# Editing a nanobody against prophage Lp2 protein 24

The starting design is a 123-residue nanobody modelled against prophage Lp2 protein 24, from Lactobacillaceae. Every structure and binding outcome here is a computed prediction, with nothing measured in the lab.

Target sequence, possibly one domain of the protein: MEKVTLGLTVLKPLTLNKYIEAERKNKFIAAKLKKQGTLYARSIFLQAMVDGVAFNWPCKLKFDWYLPDKRIDPDNWAFTQKFIFDGMQKAITHRRPFLDNDNFKNINGFDHDFYIDKAEPRVEIYEIEART

Starting nanobody: QWQLVESGGGLVQAGGSLRLSCTASGFTFPIYAMGWYRQTAGNEREWVAFILSNGGTLYADSVKGRFTISRDNAKNTVYLQMNSLKPEDTAVYYCAALVRIYRGGYVIYKEYWGQGTPVTVSS

In silico complex, binder last:
């Protein structure tokens, strides 16, 4: 069983309230942050694919968040999964993406748990048993 | 104990070039990918470039076409060639290594970061 892990540095400015504030201030800044977050996620999933990691779609996904502190609420962090899914869809090797489409056909559910880990801020993502 | 040691930072005029390097040592697991982040005062650390184990490269839009990342796997060294430097490229540049490790019955990818090398681009 393999987890894919992302660091939180590139995702932090894409947390919900920060992203909304960036969009209101300057749409080009928000677009740059979104693109950087998506490209970061893409690079991690591309490397996972090179190493032979794949999820068995359709499945339910588990997100274990290890936050650096409690200053940003869990739901704001969870919002960044949108950009993580964009990265999964753009991670393409041999004409196949890590995730074909982030729709109900492929993704049956999301579980999120939140912990504090100041030393290693990260999110760990893995499949859990798919529903039929 | 693992180390990531960056070098090559310094002061340069706008339009100039610098080459950063980072050597990894003391890792007990294989390094699958290496990359660079940068951080300006008062801001969050920003991703710059990433190079995969198969040699594939990805760049942030702000540096694409001006920066080139490369890797010497035999030396566990990553390089960042920075051309056409602008004052907004002024930052502390951090080397990162993505390492595949075994933890709690799972194989995971963990990022390790160096201490950083300062780059100043004067106008």
């Amino acid at each position: 069983m393999e987890k894919v892990t992302l660091g939180l540095t590139v995702l932090k400015p894409l947390t919900l309230n920060k992203y909304i504030e960036a969009e209101r201030k300057n749409k080009f800044i928000a677009a740059k942050l979104k693109k950087q977050g998506t490209l970061y996620a893409r690079s991690i999933f591309l490397q996972a694919m090179v190493d032979g990691v794949a999820f068995n779609w359709p499945c339910k996904l588990k997100f274990d968040w290890y936050l650096p502190d409690k200053r940003i609420d869990p739901d704001n962090w969870a919002f960044t999964q949108k950009f993580i899914f964009d990265g999964m869809q753009k991670a393409i090797t041999h004409r196949r993406p890590f995730l074909d489409n982030d729709n109900f056909k492929n993704i049956n559910g999301f579980d999120h748990d939140f912990y504090i880990d100041k030393a290693e801020p990260r999110v760990e993502i893995y499949e859990i048993e798919a529903r039929t | 104990q693992w180390q990531l040691v960056e070098s090559g930072g310094g002061l340069v005029q706008a339009g100039g070039s610098l080459r950063l390097s980072c050597t990894a040592s003391g890792f007990t697991f294989p390094i699958y990918a290496m990359g660079w982040y940068r951080q300006t005062a008062g801001n969050e650390r920003e991703w710059v470039a990433f190079i995969l184990s198969n040699g594939g490269t990805l760049y942030a839009d702000s540096v694409k076409g001006r920066f080139t990342i490369s890797r010497d796997n035999a030396k566990n060294t990553v390089y960042l060639q920075m051309n056409s430097l602008k004052p907004e490229d002024t930052a502390v540049y951090y080397c990162a290594a993505l390492v595949r490790i075994y933890r709690g019955g799972y194989v995971i990818y963990k990022e390790y970061w160096g201490q950083g090398t300062p780059v100043t681009v004067s106008s």

Numbering runs sequentially along each chain, without an antibody scheme. The binder's CDR2 and nearby framework lie along the target helix that includes K35 through D51, and CDR1 meets that helix's far end. CDR3 also touches the helix, follows the target's N-terminal segment and reaches its acidic residues E120 and E124.

Each candidate is built on and compared with the best design so far, called the baseline.

## 1. V107S

Q: Does V107S make this nanobody a weaker binder?

A: No, it is predicted to be a far stronger one. In CDR3, valine rests against target E2 while its backbone hydrogen-bonds to that of target K3. Serine keeps the backbone link and adds a hydrogen bond to E2, and binder W47 gains contact with target Y40. A small polar side chain plausibly suits the charged neighbour better. V107S joins the baseline.

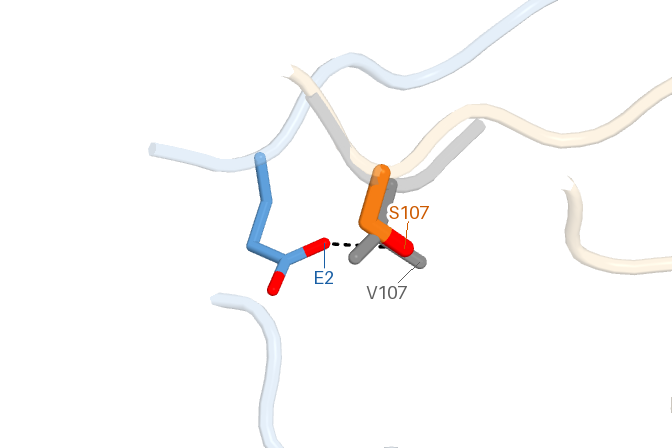
V107S beside target E2, with the old side chain in gray, the new one in orange and the target in blue. The close-ups each come from a single predicted structure, whose polar contacts are dashed; the text follows the consensus of the predictions, so the two can differ.

## 2. R103H

Q: Should R103H go into the affinity-maturation round?

A: No, it seems to undermine predicted binding severely. This CDR3 arginine forms salt bridges with target E120 and E124, despite the nearby positive charge of target R122. Histidine, shorter and mostly neutral, holds no lasting contact, which probably explains the drop. Binder E44 also loses its salt bridge to target K12.

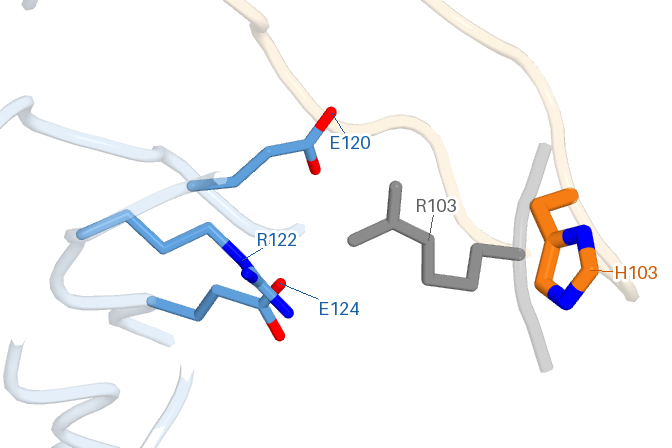
R103H with target E120, R122 and E124.

## 3. L58I + S107T

Q: Would L58I + S107T strengthen the binder's grip?

A: No, the modelled grip is much weaker. In CDR2, isoleucine keeps leucine's contacts with target S43 and L46 but loses R42. In CDR3, threonine rests against target E2 without serine's hydrogen bond, while its backbone bonds to target M1 as well as K3. This candidate alone cannot show which edit does the damage.

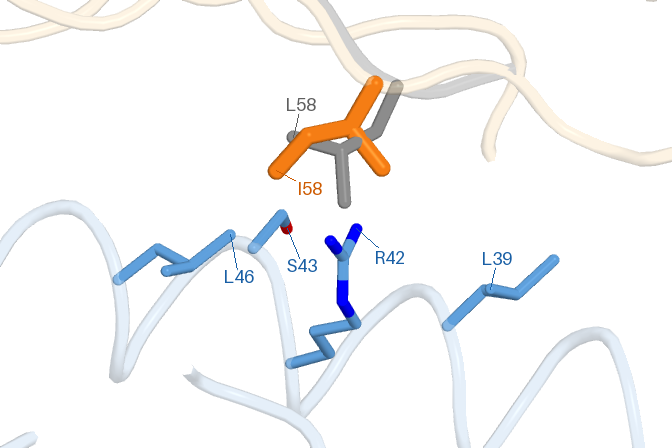
L58I with target L39, R42, S43 and L46.

## 4. Y109I

Q: What happens to binding in the Y109I variant?

A: It is predicted to fall sharply. The CDR3 tyrosine lies against target A48 and D51, hydrogen-bonding to D51 through its side chain and to target T5 through its backbone. The variant cannot be placed reliably, so its contacts are unknown. Losing the ring's reach and its hydroxyl is a plausible cause.

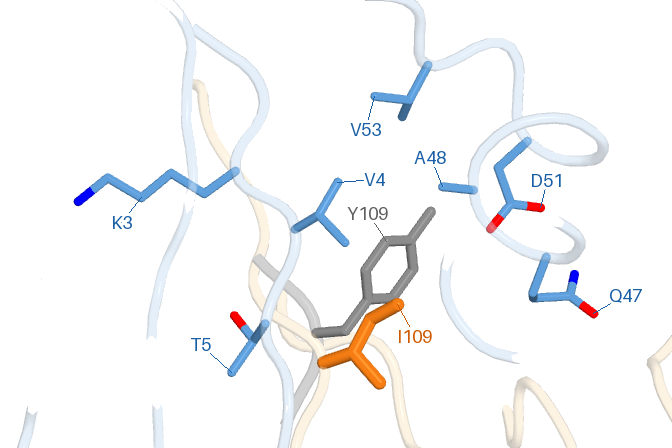
Y109I among target residues including T5, A48 and D51.

## 5. G105I

Q: Were the binder to carry G105I, how would it fare against the baseline?

A: Far worse, by prediction. Glycine and isoleucine alike only graze target M1 from this CDR3 position, but binder R103 loses its salt bridges to target E120 and E124. Glycine may allow a loop shape that a branched residue resists, making the harm indirect.

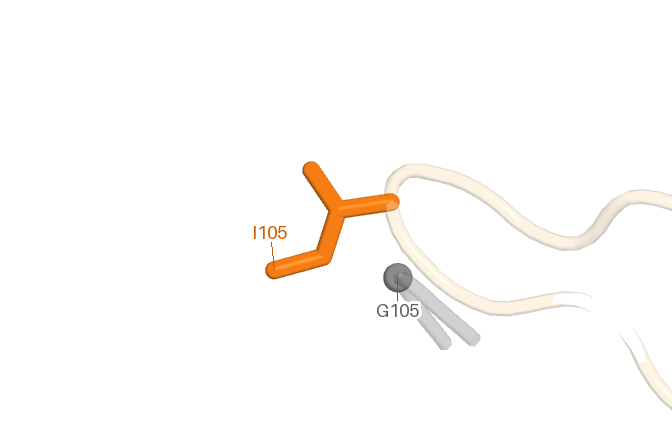
G105I, with no target residue close enough to be drawn.

## 6. Y32F

Q: Does the Y32F variant outperform the baseline at binding?

A: No, it is predicted to underperform by a wide margin. With or without its hydroxyl, this CDR1 ring sits against target Q47 and D51. Elsewhere, the framework gains contact with target T9 and V10, while binder R103 loses its salt bridge to target E124. The local contacts do not explain so large a drop.

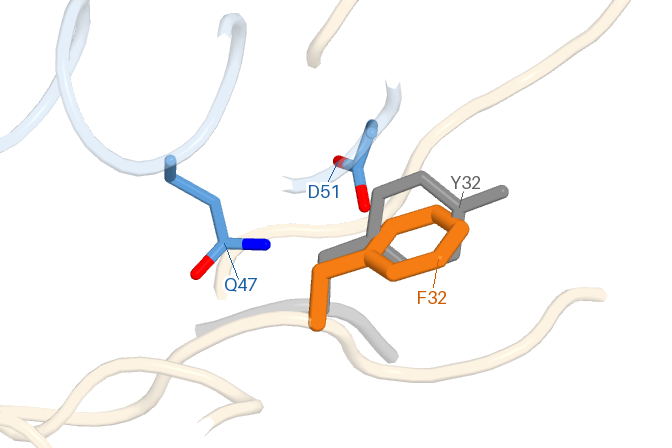
Y32F with target Q47 and D51.

## 7. L98S

Q: Does L98S make the nanobody a weaker binder?

A: Yes, far weaker in the prediction. This CDR3 leucine leans on Q47 in the target helix, and the serine variant yields no trustworthy arrangement of the complex. Serine is probably too small and polar to fill the space.

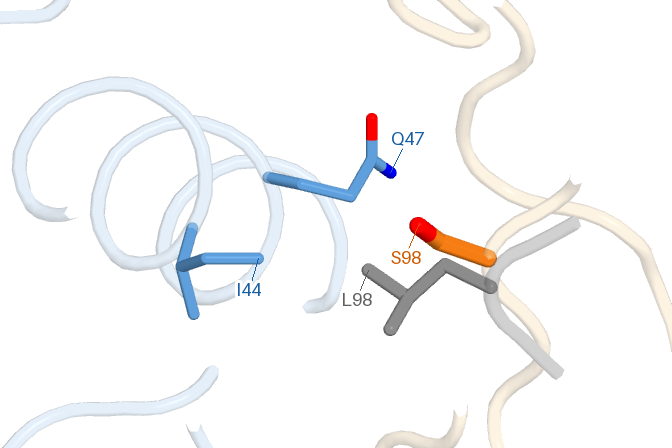
L98S with target I44 and Q47.

## 8. L58I

Q: Should L58I alone go into the affinity-maturation round?

A: It is optional, as predicted binding seems unaffected. Isoleucine again keeps target S43 and L46 and gives up R42, apparently at little cost. That points to S107T, alone or through the pairing, as the problem in candidate 3. The baseline keeps L58.

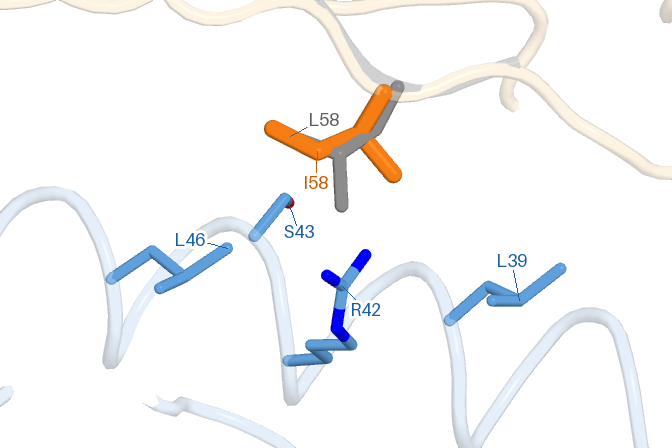
L58I beside target L39, R42, S43 and L46.

## 9. K110R

Q: Would K110R tighten the binder's hold on the target?

A: No, it is predicted to loosen it. Either CDR3 side chain touches target E120 and forms a salt bridge with it. Farther away, binder E44 and W47 lose their packing against target K12 and Y40, respectively. The bulkier arginine tip may shift how the binder sits, though the local contacts offer no explanation.

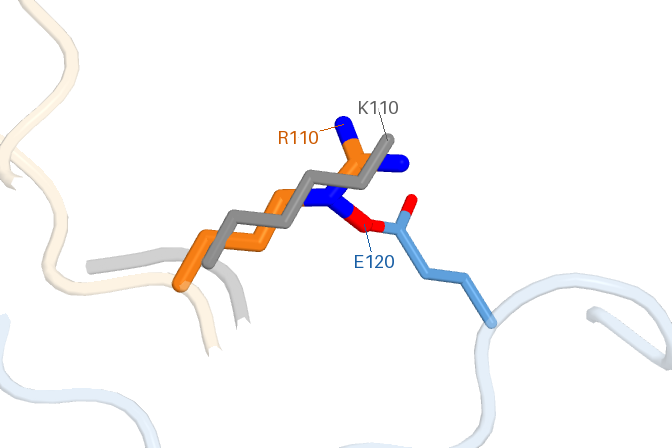
K110R with target E120.

## 10. R103K

Q: What happens to binding with R103K?

A: Computed binding drops steeply. Lysine keeps the positive charge but loses the salt bridges to target E120 and E124, and finds no stable partner. New CDR3 contacts with target D51 and V53 do not compensate. Taken with R103H, this suggests that the site needs arginine's reach and broad, charged tip.

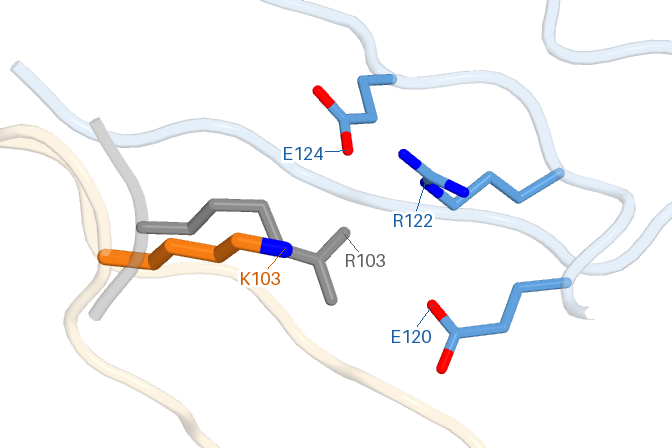
R103K with target E120, R122 and E124.

## 11. L58F

Q: How would a binder carrying L58F fare relative to the baseline?

A: It is expected to fare much worse. Leucine fits against target R42, S43 and L46, whereas the phenylalanine variant's placement is uncertain. Since isoleucine is tolerated, the ring is probably too bulky or rigid for this patch of helix.

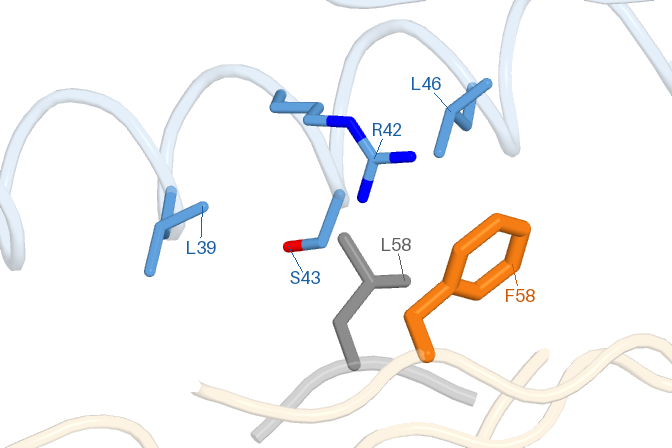
L58F with target L39, R42, S43 and L46.

## 12. F50L

Q: Does the F50L variant bind better than the baseline?

A: No, its predicted binding falls far short. In the baseline, this CDR2 phenylalanine covers target Y40, S43 and I44. With leucine there is no dependable model of the complex to inspect. A broad aromatic face may cover this surface in a way that a smaller hydrophobic group cannot.

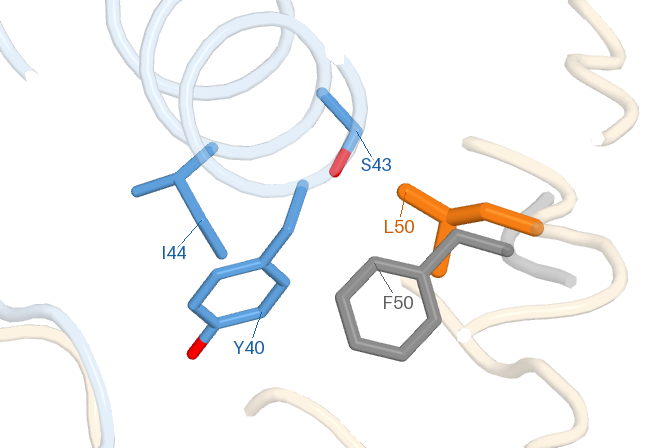
F50L with target Y40, S43 and I44.

## 13. P30R + Y32S

Q: Does P30R + Y32S make this a weaker binder?

A: No, it is predicted to make a stronger one. In CDR1, neither proline nor arginine at position 30 holds a lasting target contact, and serine gives up the tyrosine's packing against target Q47 and D51. Meanwhile, binder R100 gains a hydrogen bond to the backbone of D51. A reshaped CDR1 might let CDR3 settle differently, but neither edit can be credited alone. Both join the baseline.

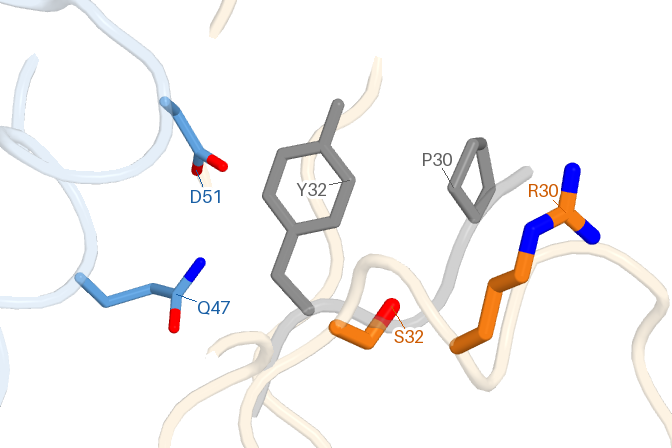
P30R + Y32S with target Q47 and D51.

## 14. I108D

Q: Does I108D belong in the affinity-maturation round?

A: Yes, it seems to boost predicted binding. Aspartate keeps this CDR3 position's contact with target K3 and adds hydrogen bonds to the backbone and side chain of target T5. Binder Y109 loses its backbone bond to T5, while binder E111 gains a hydrogen bond to target Y40. The new polar contacts appear to outweigh any repulsion from nearby target E124. I108D is carried forward.

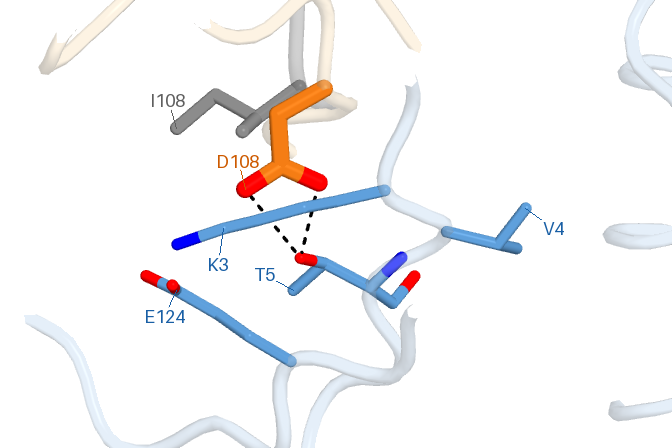
I108D with target K3, V4, T5 and E124.

## 15. L98V

Q: Would L98V strengthen how the binder grips the target?

A: No, modelled binding stays roughly where it is. Leucine now touches target I44 and Q47, and valine keeps only I44, while binder Y37 picks up target V10. Set beside L98S, this suggests that hydrophobic character matters more here than exact size. The baseline keeps L98.

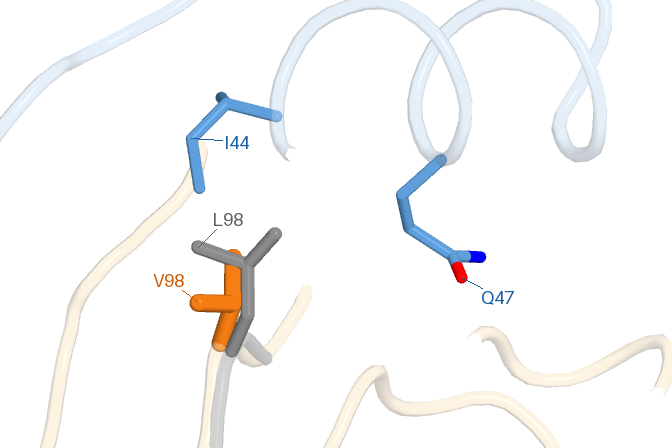
L98V with target I44 and Q47.

## 16. R100Y + Y109Q

Q: What happens to binding in the R100Y + Y109Q variant?

A: It is predicted to go down a long way. Both CDR3 positions lose their hydrogen bonds to target D51, although Y100 still touches it. Q109 also leaves target A48 and makes a backbone bond to target T5. Binder R30 gains a salt bridge to D51, but binder R103 loses those to target E120 and E124. The Y109I result casts suspicion on Y109Q, though the edits are not separated here.

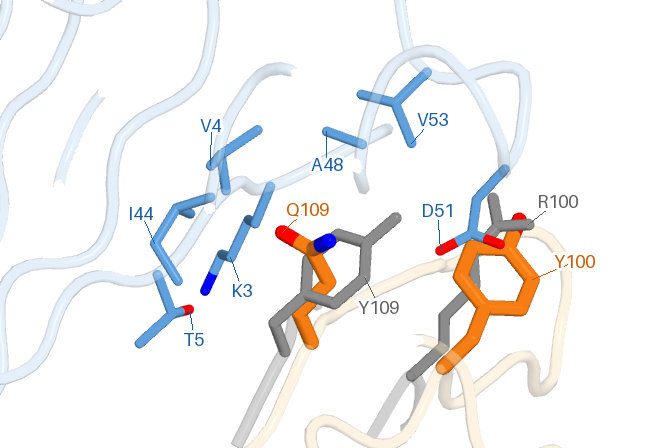
R100Y + Y109Q among target residues including T5, A48 and D51.

## 17. R100K

Q: Were the binder to carry R100K, how would it compare with the baseline?

A: Predicted binding is about on par. Lysine stays against target D51 and trades arginine's hydrogen bond to that residue's backbone for a salt bridge with target E2. The exchange appears roughly even, and the baseline keeps R100.

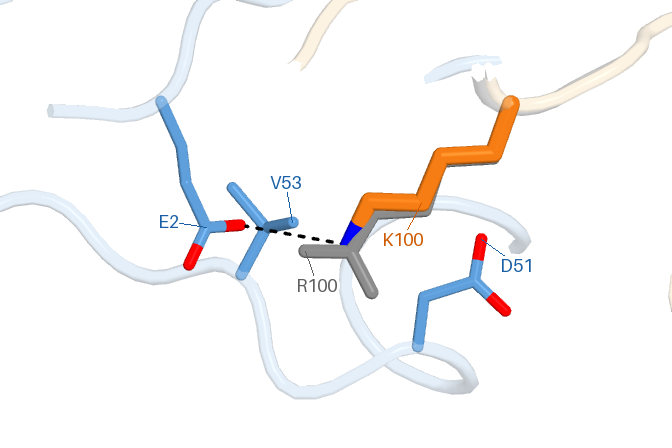
R100K with target E2, D51 and V53.

## The best design

Candidate 14, carrying P30R + Y32S + V107S + I108D, is the best of the series. It is predicted to bind far better than the start, and its interface is modelled with confidence.

Final sequence: QWQLVESGGGLVQAGGSLRLSCTASGFTFRISAMGWYRQTAGNEREWVAFILSNGGTLYADSVKGRFTISRDNAKNTVYLQMNSLKPEDTAVYYCAALVRIYRGGYSDYKEYWGQGTPVTVSS

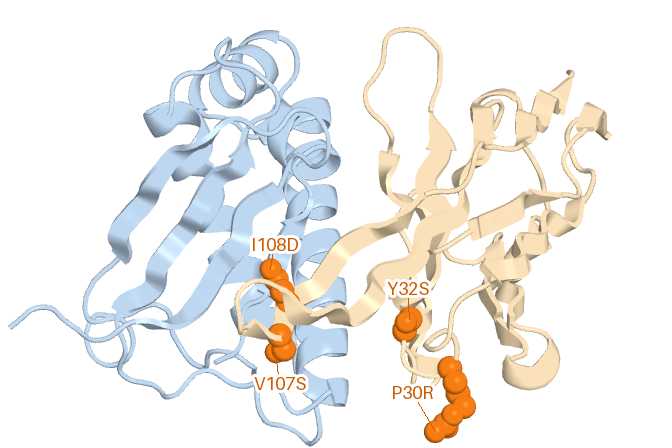
The whole final complex, with the target in pale blue, the binder in pale orange and side chains that differ from the start as orange spheres.

## What this target wants

Along the target helix, the predictions favor well-fitted hydrophobic side chains on the binder: phenylalanine at 50, leucine or isoleucine at 58, and leucine or valine at 98. They also favor tyrosine at 109, which reaches target A48 and hydrogen-bonds to D51.

Beside the target's N-terminal segment, they favor small polar residues. Binder D108 hydrogen-bonds to target T5, and S107 pairs with the backbone of target M1 and K3. Serine's bond to target E2 is absent from the final model, so its small, unbranched shape may matter as much as its hydroxyl.

At the target's acidic patch of E120 and E124, the preferred binder residues are arginine at 103 and lysine at 110, with glycine at 105 probably supporting the loop. Binder position 100 accepts either arginine or lysine, and in CDR1, R30 and S32 are favored as a pair without steady contacts of their own.

The predictions argue against phenylalanine at binder positions 32 and 58, leucine at 50, serine at 98, bulk at 105, branching at 107 and replacing Y109. They also argue against swapping arginine and lysine at 103 or 110, where keeping the charge is not enough.